The starting design is a 70-residue helical minibinder modelled against a DUF3299 domain-containing protein from a Saprospiraceae bacterium. All structures and binding outcomes described here are computed predictions, and none has been measured.

Target sequence: MIFNLSVVIGINAQSKDMWTTLGLVTFRTSYNPEYMMETKIPKISGAVEKIDGTIIEVEGYIIPLTGQISQSHFMLSKFPQSTCFFCGKAGPETAMQVFMKNNQKVKITERKVKVKGTLLVNPKDASSLLYTLENAEIFEL

Starting binder sequence: SHPSPKEKRKHFLMMLKRKAPELRDEAEELEEFLEENDDDPDEVNDERVMNFLRENAPDYAAKFILLMAQ

A model of the two together, with the target as the first chain:
Amino acid sequence: MIFNLSVVIGINAQSKDMWTTLGLVTFRTSYNPEYMMETKIPKISGAVEKIDGTIIEVEGYIIPLTGQISQSHFMLSKFPQSTCFFCGKAGPETAMQVFMKNNQKVKITERKVKVKGTLLVNPKDASSLLYTLENAEIFEL
Amino acid sequence: SHPSPKEKRKHFLMMLKRKAPELRDEAEELEEFLEENDDDPDEVNDERVMNFLRENAPDYAAKFILLMAQ
């Protein structure tokens, strides 16, 4: 007996395009003495604050942080690497670092992946990425 | 008022040479190469810096991504 199949599907719909919520940020410019230039400091929305510390699912593209073919710590990007990721269309709200559960190694791929993990939001620390997924699991699309 | 990708790469490598002086010669070689190829697209030059960091200073790779994503 299918008990309310539409409700089950509706519950899972909260994980659709998480980048829409993660994109609800604004920026201010501030001088950064480490780089000796102006950098942007993100200001997150209430919508982002509400999901801080929760388990989320995000679809994106792996950016490797080492030359190894498999990694347990990498970046996940809203945009493919072959797109001009850095040329002003991408901000800190379009990328996150990922720490795999139990340091599980993931083979680097250019294909889109889905990652599930605990979101940490770090708007105040200029030396950290705005978004981190911890205890992550990866899924094929 | 926004720094260009070229300015971001330049200032990142200046910071790297201060924080990791053991890489100064290699970073200067990269800087020279980037200058010789100044006409190449930013995504190509950004990837050159990323490949350098993956091979020589992986602890700085995420930091470069953070700077370039501003």

The binder's first helix lies along the target's Glu34 to Met37, and its third reaches the target's loops around Pro64 and Phe86. The fourth helix meets a largely nonpolar target surface that includes Tyr35, Ile63, Leu65, Met75, Phe85 and Leu129. Each round alters the binder and is compared with the template, the best design up to that point.

## Round 1: positions 18 and 69

Lysine goes in place of Arg18, which hydrogen-bonds to the backbone of the target's Glu34, and serine in place of Ala69, which rests on the target's Gly91. Predicted binding is unchanged, and the template stays. Lys18 finds no lasting partner, while Ser69 touches the target's Gly91 and Pro92. The arginine's hydrogen bond seems dispensable, unless the changes offset each other.

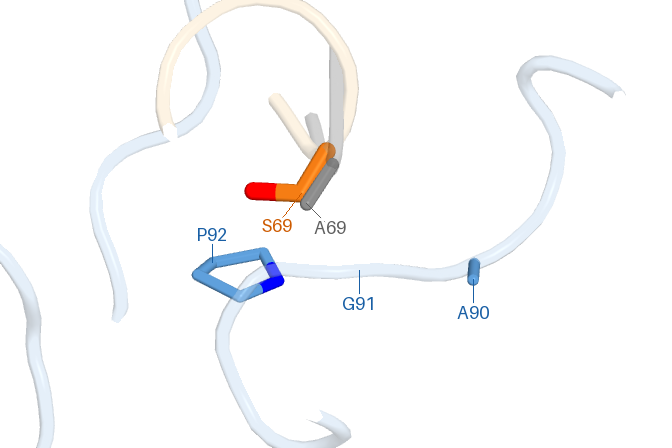
Serine in place of Ala69 near the target's Ala90, Gly91 and Pro92, with the old side chain gray, the new one orange and target residues blue. Only one of the repeated predictions is pictured each time, with dashes for its possible hydrogen bonds; a bond that most other predictions lack is treated as absent in the text.

## Round 2: positions 8 and 46

This round puts phenylalanine in place of Lys8 and serine in place of Asp46, residues that touch the target's Met37 and Phe86, respectively. The variant scores far below the template. Both new side chains keep those partners, but the binder's His11 loses its hydrogen bond to the backbone of the target's Tyr35. The bulky ring may disturb the first helix, although the pairing leaves the cause open.

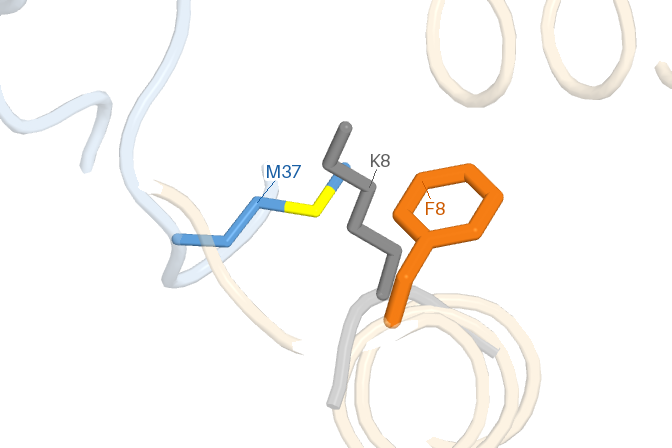
Phenylalanine in place of Lys8, beside the target's Met37.

## Round 3: position 69

Leucine is tried in place of Ala69, whose methyl group reaches only the target's Gly91. Predicted affinity increases greatly, and this design becomes the template. Leu69 lies against the target's Phe85, Ala90, Gly91 and Pro92. It probably fills a nonpolar recess that alanine and serine are too short to occupy.

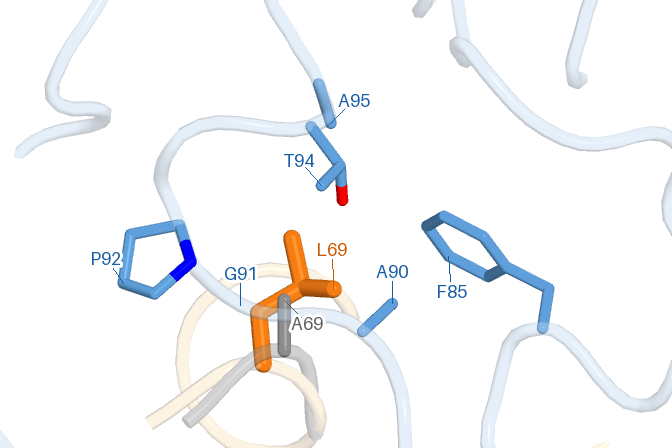
Leucine in place of Ala69, with the target's Phe85 and Ala90 to Pro92.

## Round 4: position 63

The change is tyrosine in place of Lys63, which forms a salt bridge with the target's Glu34. It is predicted to destabilize the complex severely, and is dropped. Tyr63 only grazes the target's Tyr35 and Ser127, so the neutral ring apparently offers little in return for the lost charge pair.

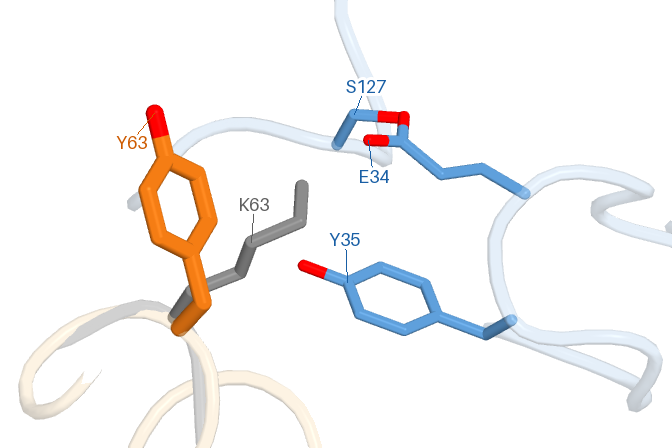
Tyrosine in place of Lys63, with the target's Glu34, Tyr35 and Ser127.

## Round 5: positions 58 and 61

Glutamate enters in place of Pro58, which brushes the target's Leu65 and Thr66, and glycine in place of Ala61, which sits against that same leucine. The pair underperforms badly in silico. The model cannot place this binder reliably, so no contacts explain the result. Glycine could loosen the helix and remove a nonpolar contact, but glutamate may also be responsible.

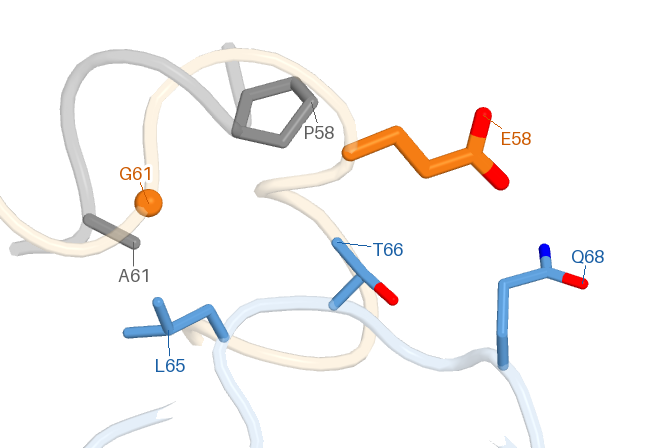
Glutamate in place of Pro58 and glycine in place of Ala61, near the target's Leu65, Thr66 and Gln68.

## Round 6: positions 43 and 66

Glutamine is placed at Glu43, which touches the target's Cys84, and asparagine in place of Leu66, which covers the target's Ser127 to Leu129. Predicted binding is improved, and both changes join Leu69 in the template. Gln43 has only a glancing contact with the target's Gln81. Asn66 hydrogen-bonds to the backbone of the target's Ala126 and Ser128 while still touching Leu129. An amide plausibly suits this loop's polar backbone better than leucine does, though this round cannot divide the credit.

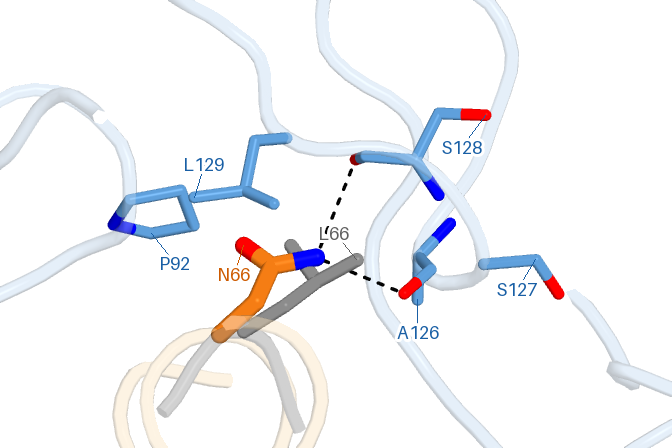
Asparagine in place of Leu66, with the target's Pro92 and Ala126 to Leu129.

## Round 7: positions 46 and 70

The variant has glutamine in place of Asp46, next to the target's Phe86, and aspartate in place of Gln70, which hydrogen-bonds with the target's Lys40 and touches Ala126. It scores below the template. Gln46 still meets Phe86, while Asp70 keeps a bond to the Lys40 backbone and trades Ala126 for the target's Thr39. The shorter terminal side chain may fit less well, but neither change is isolated.

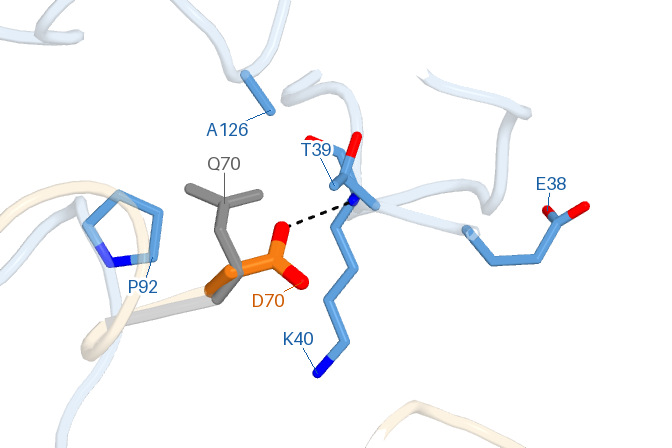
Aspartate in place of Gln70, with the target's Thr39, Lys40 and Ala126.

## Round 8: positions 46 and 69

Serine returns in place of Asp46, the neighbor of the target's Phe86, with alanine in place of Leu69, which spans the target's Phe85 and Ala90 to Pro92. Predicted affinity decreases, and the template is kept. Ser46 retains its contact, whereas Ala69 reaches only Gly91 and Pro92. Emptying the recess is the likelier cause.

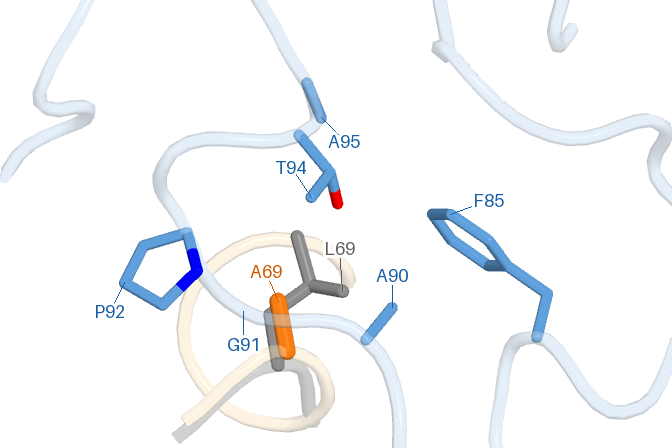
Alanine in place of Leu69, with the target's Phe85 and Ala90 to Pro92.

## Round 9: positions 12 and 65

Valine stands in place of both Phe12, which skims the target's Tyr35, and Ile65, which nestles among the target's Ile63, Met75, Phe85 and Phe86. Predicted binding is sharply reduced. Val12 makes no persistent target contact, and Val65 loses Ile63 and Phe85. An underfilled hydrophobic patch could explain this, as could a first helix unsettled by losing its phenylalanine.

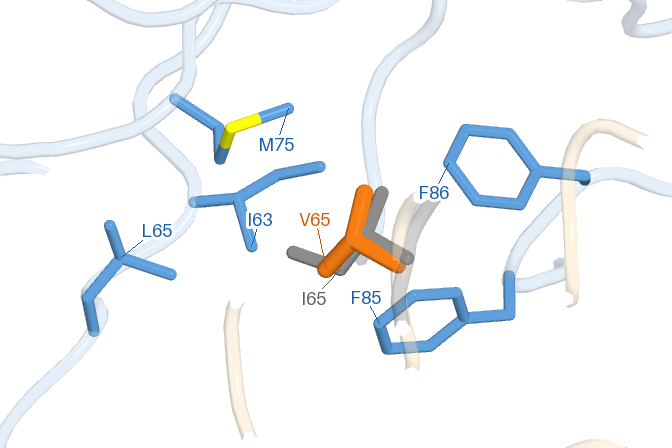
Valine in place of Ile65, with the target's Ile63, Met75, Phe85 and Phe86.

## Round 10: position 50

Lysine is introduced in place of Met50, which leans on the target's Phe86. The design falls far below the template in silico. Lys50 does not hold onto the target, and the binder's Met68 also leaves Phe86. The two methionines probably form a nonpolar cover for the ring, which a charge disrupts.

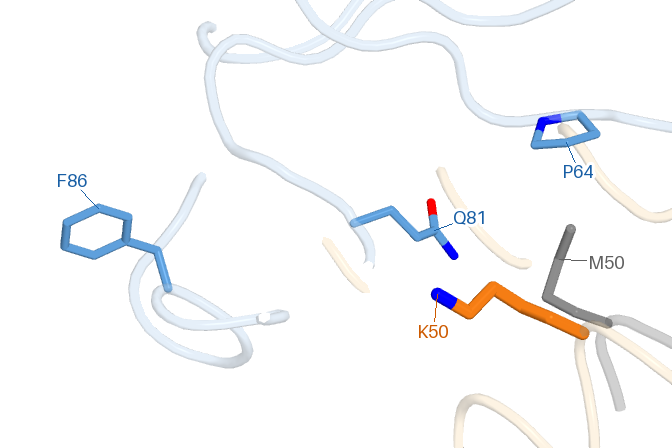
Lysine in place of Met50, near the target's Pro64, Gln81 and Phe86.

## Round 11: positions 66 and 69

Leucine goes back in place of Asn66, which bonds to the backbone of the target's Ala126 and Ser128, and alanine in place of Leu69, the occupant of the recess by the target's Phe85. Together they are predicted to destabilize the complex strongly. Leu66 touches the target's Pro92 and Leu129 but cannot supply the amide's hydrogen bonds, and Ala69 keeps just a backbone bond to the target's Gly91. The loss exceeds that of round 8, suggesting that Asn66 matters in its own right.

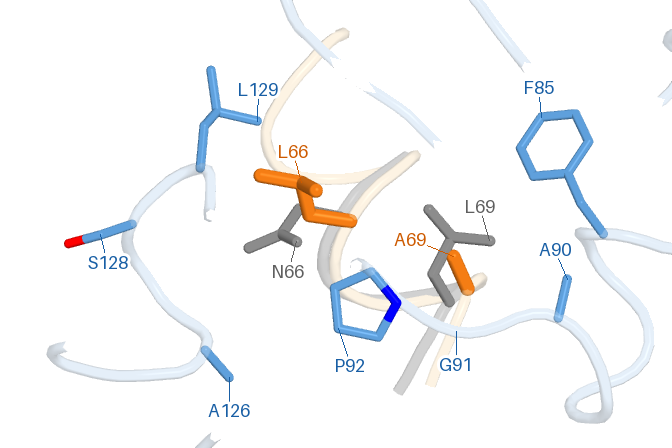
Leucine in place of Asn66 and alanine in place of Leu69, with the target's Phe85, Gly91, Pro92 and Ala126.

## Round 12: position 46

Threonine is tested in place of Asp46, alongside the target's Phe86. Predicted affinity holds about level, so the template stays. Thr46 touches the same ring, implying that this contact needs no negative charge.

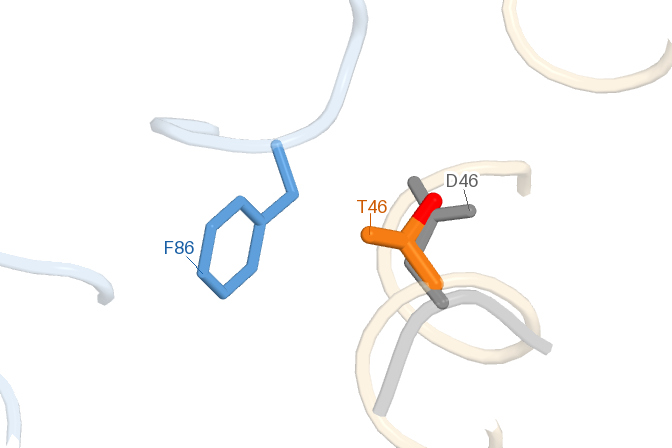
Threonine in place of Asp46, beside the target's Phe86.

## Round 13: positions 11 and 56

Arginine comes in place of His11, which hydrogen-bonds to the backbone of the target's Tyr35 and Met36, and tyrosine in place of Asn56, which has no regular target contact. Predicted binding is essentially unchanged, and neither is adopted. Arg11 loses the bonds but lies along the target's Tyr35 and Met37, perhaps compensating through its long side chain. Tyr56 remains unengaged.

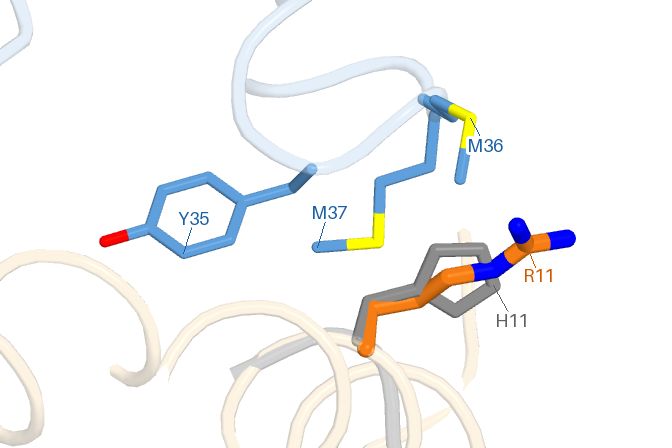
Arginine in place of His11, with the target's Tyr35, Met36 and Met37.

## Round 14: position 32

This round puts arginine in place of Glu32, on the second helix and away from the target. The variant scores about level with the template and is set aside. Arg32 also stays out of the interface, which likely explains why reversing the charge matters so little.

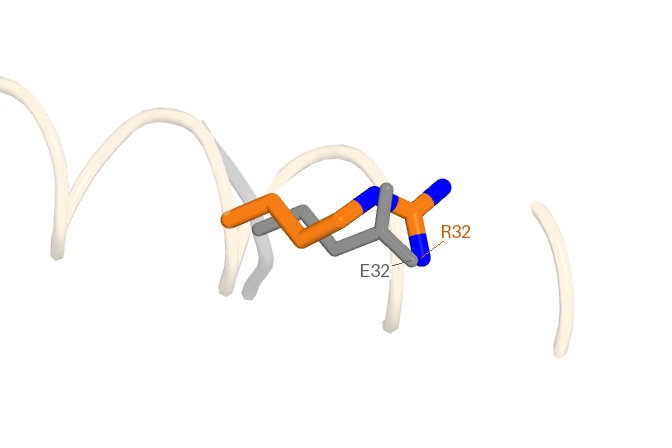
Arginine in place of Glu32, with no target residue near enough to be drawn.

## Round 15: position 65

Lysine is set in place of Ile65, amid the target's Ile63, Met75, Phe85 and Phe86. Predicted affinity decreases steeply. Lys65 keeps Ile63 and Met75 but loses both phenylalanines, and the binder's Asp46 and Met68 leave Phe86 too. Taken with the valine variant, this suggests a site that needs both nonpolar character and sufficient bulk.

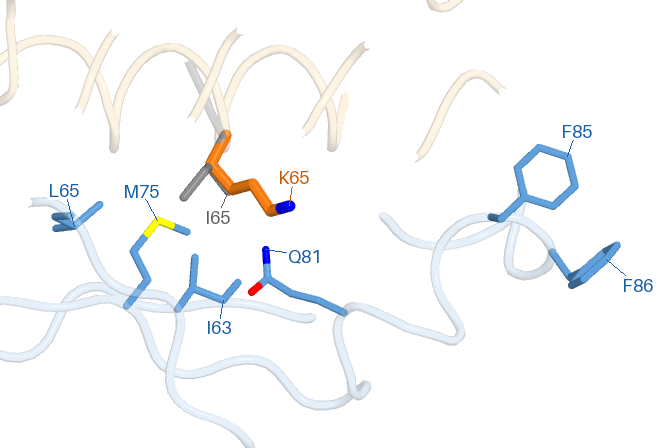
Lysine in place of Ile65, with the target's Ile63, Met75, Phe85 and Phe86.

## Round 16: position 69

The sole change is alanine in place of Leu69, which contacts the target's Phe85 and Ala90 to Pro92. It underperforms the template in silico. Ala69 touches only Gly91, again pointing to the value of filling the recess. The loss resembles round 8, so Ser46 probably costs little and Phe8 becomes the main suspect in round 2. It is milder than round 11, which supports a contribution from Asn66.

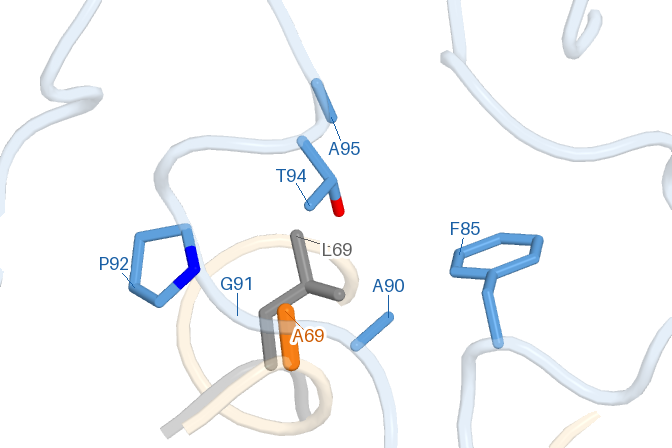
Alanine in place of Leu69, near the target's Phe85, Ala90, Gly91 and Pro92.

## Round 17: position 63

Asparagine appears in place of Lys63, which in this template pairs with the target's Glu34, rests on Tyr35 and bonds to the Ser127 backbone. Predicted binding is reduced. Asn63 makes only faint contact with Tyr35 and Ser127. Like tyrosine, it forfeits the salt bridge, so a long cationic side chain appears to be preferred.

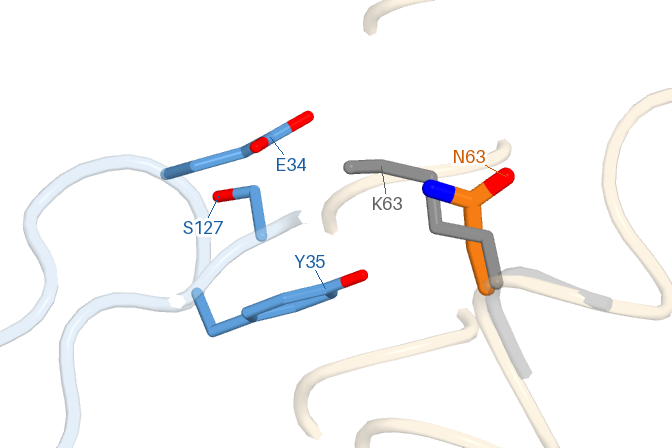
Asparagine in place of Lys63, with the target's Glu34, Tyr35 and Ser127.

## Round 18: positions 47 and 67

Glutamine goes in place of Glu47, at the edge of the target's Gln81, and arginine in place of Leu67, which lies on the target's Tyr35 and Met37. The combination scores far below the template. Gln47 gains a hydrogen bond to Gln81 and Arg67 one to the backbone of the target's Glu38, but the arginine leaves Met37. The new bonds may not repay the lost hydrophobic packing, although the changes are not separated.

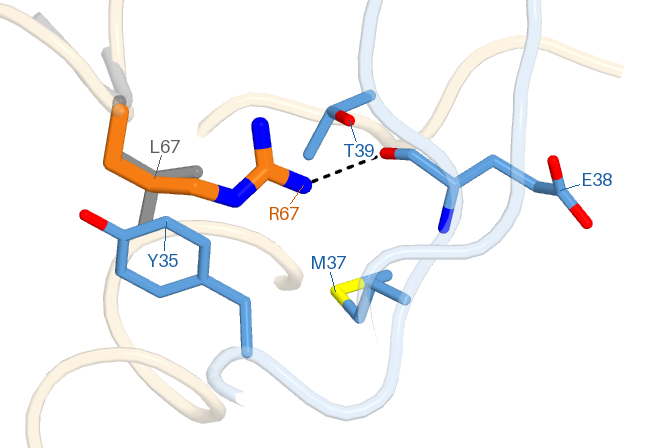
Arginine in place of Leu67, with the target's Tyr35, Met37, Glu38 and Thr39.

## The resulting design and the target's preferences

The best design is the template from round 6, carrying Gln43, Asn66 and Leu69. It far outperforms the starting design in silico, and its interface is modelled with confidence.

Final binder sequence: SHPSPKEKRKHFLMMLKRKAPELRDEAEELEEFLEENDDDPDQVNDERVMNFLRENAPDYAAKFINLMLQ

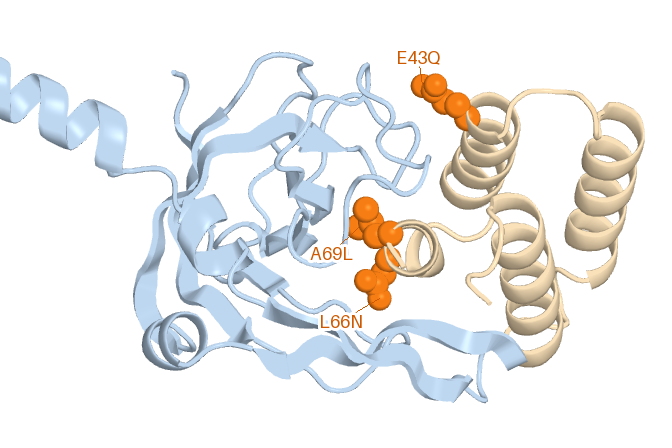
The final complex, with the target pale blue, the binder pale orange and side chains that differ from the start as orange spheres.

The predictions favor an interface carried mainly by the binder's fourth helix. They call for leucine at 69 to fill the recess by the target's Phe85 and Pro92, and nonpolar bulk at Ile65 and Met50 around the target's Phe86. Polar groups are favored where they have partners: Lys63 opposite the target's Glu34, and Asn66 against the backbone of the target's Ala126 and Ser128. The binder's Ala61 and Leu67 also look worth keeping, though both were changed only in pairs.

Binder positions 32 and 46 appear tolerant, as, less certainly, do 11, 18 and 56. The predictions weigh against a positive charge at 50, 65 and probably 67, against shrinking 69 and probably 65, and against giving up the salt bridge at 63.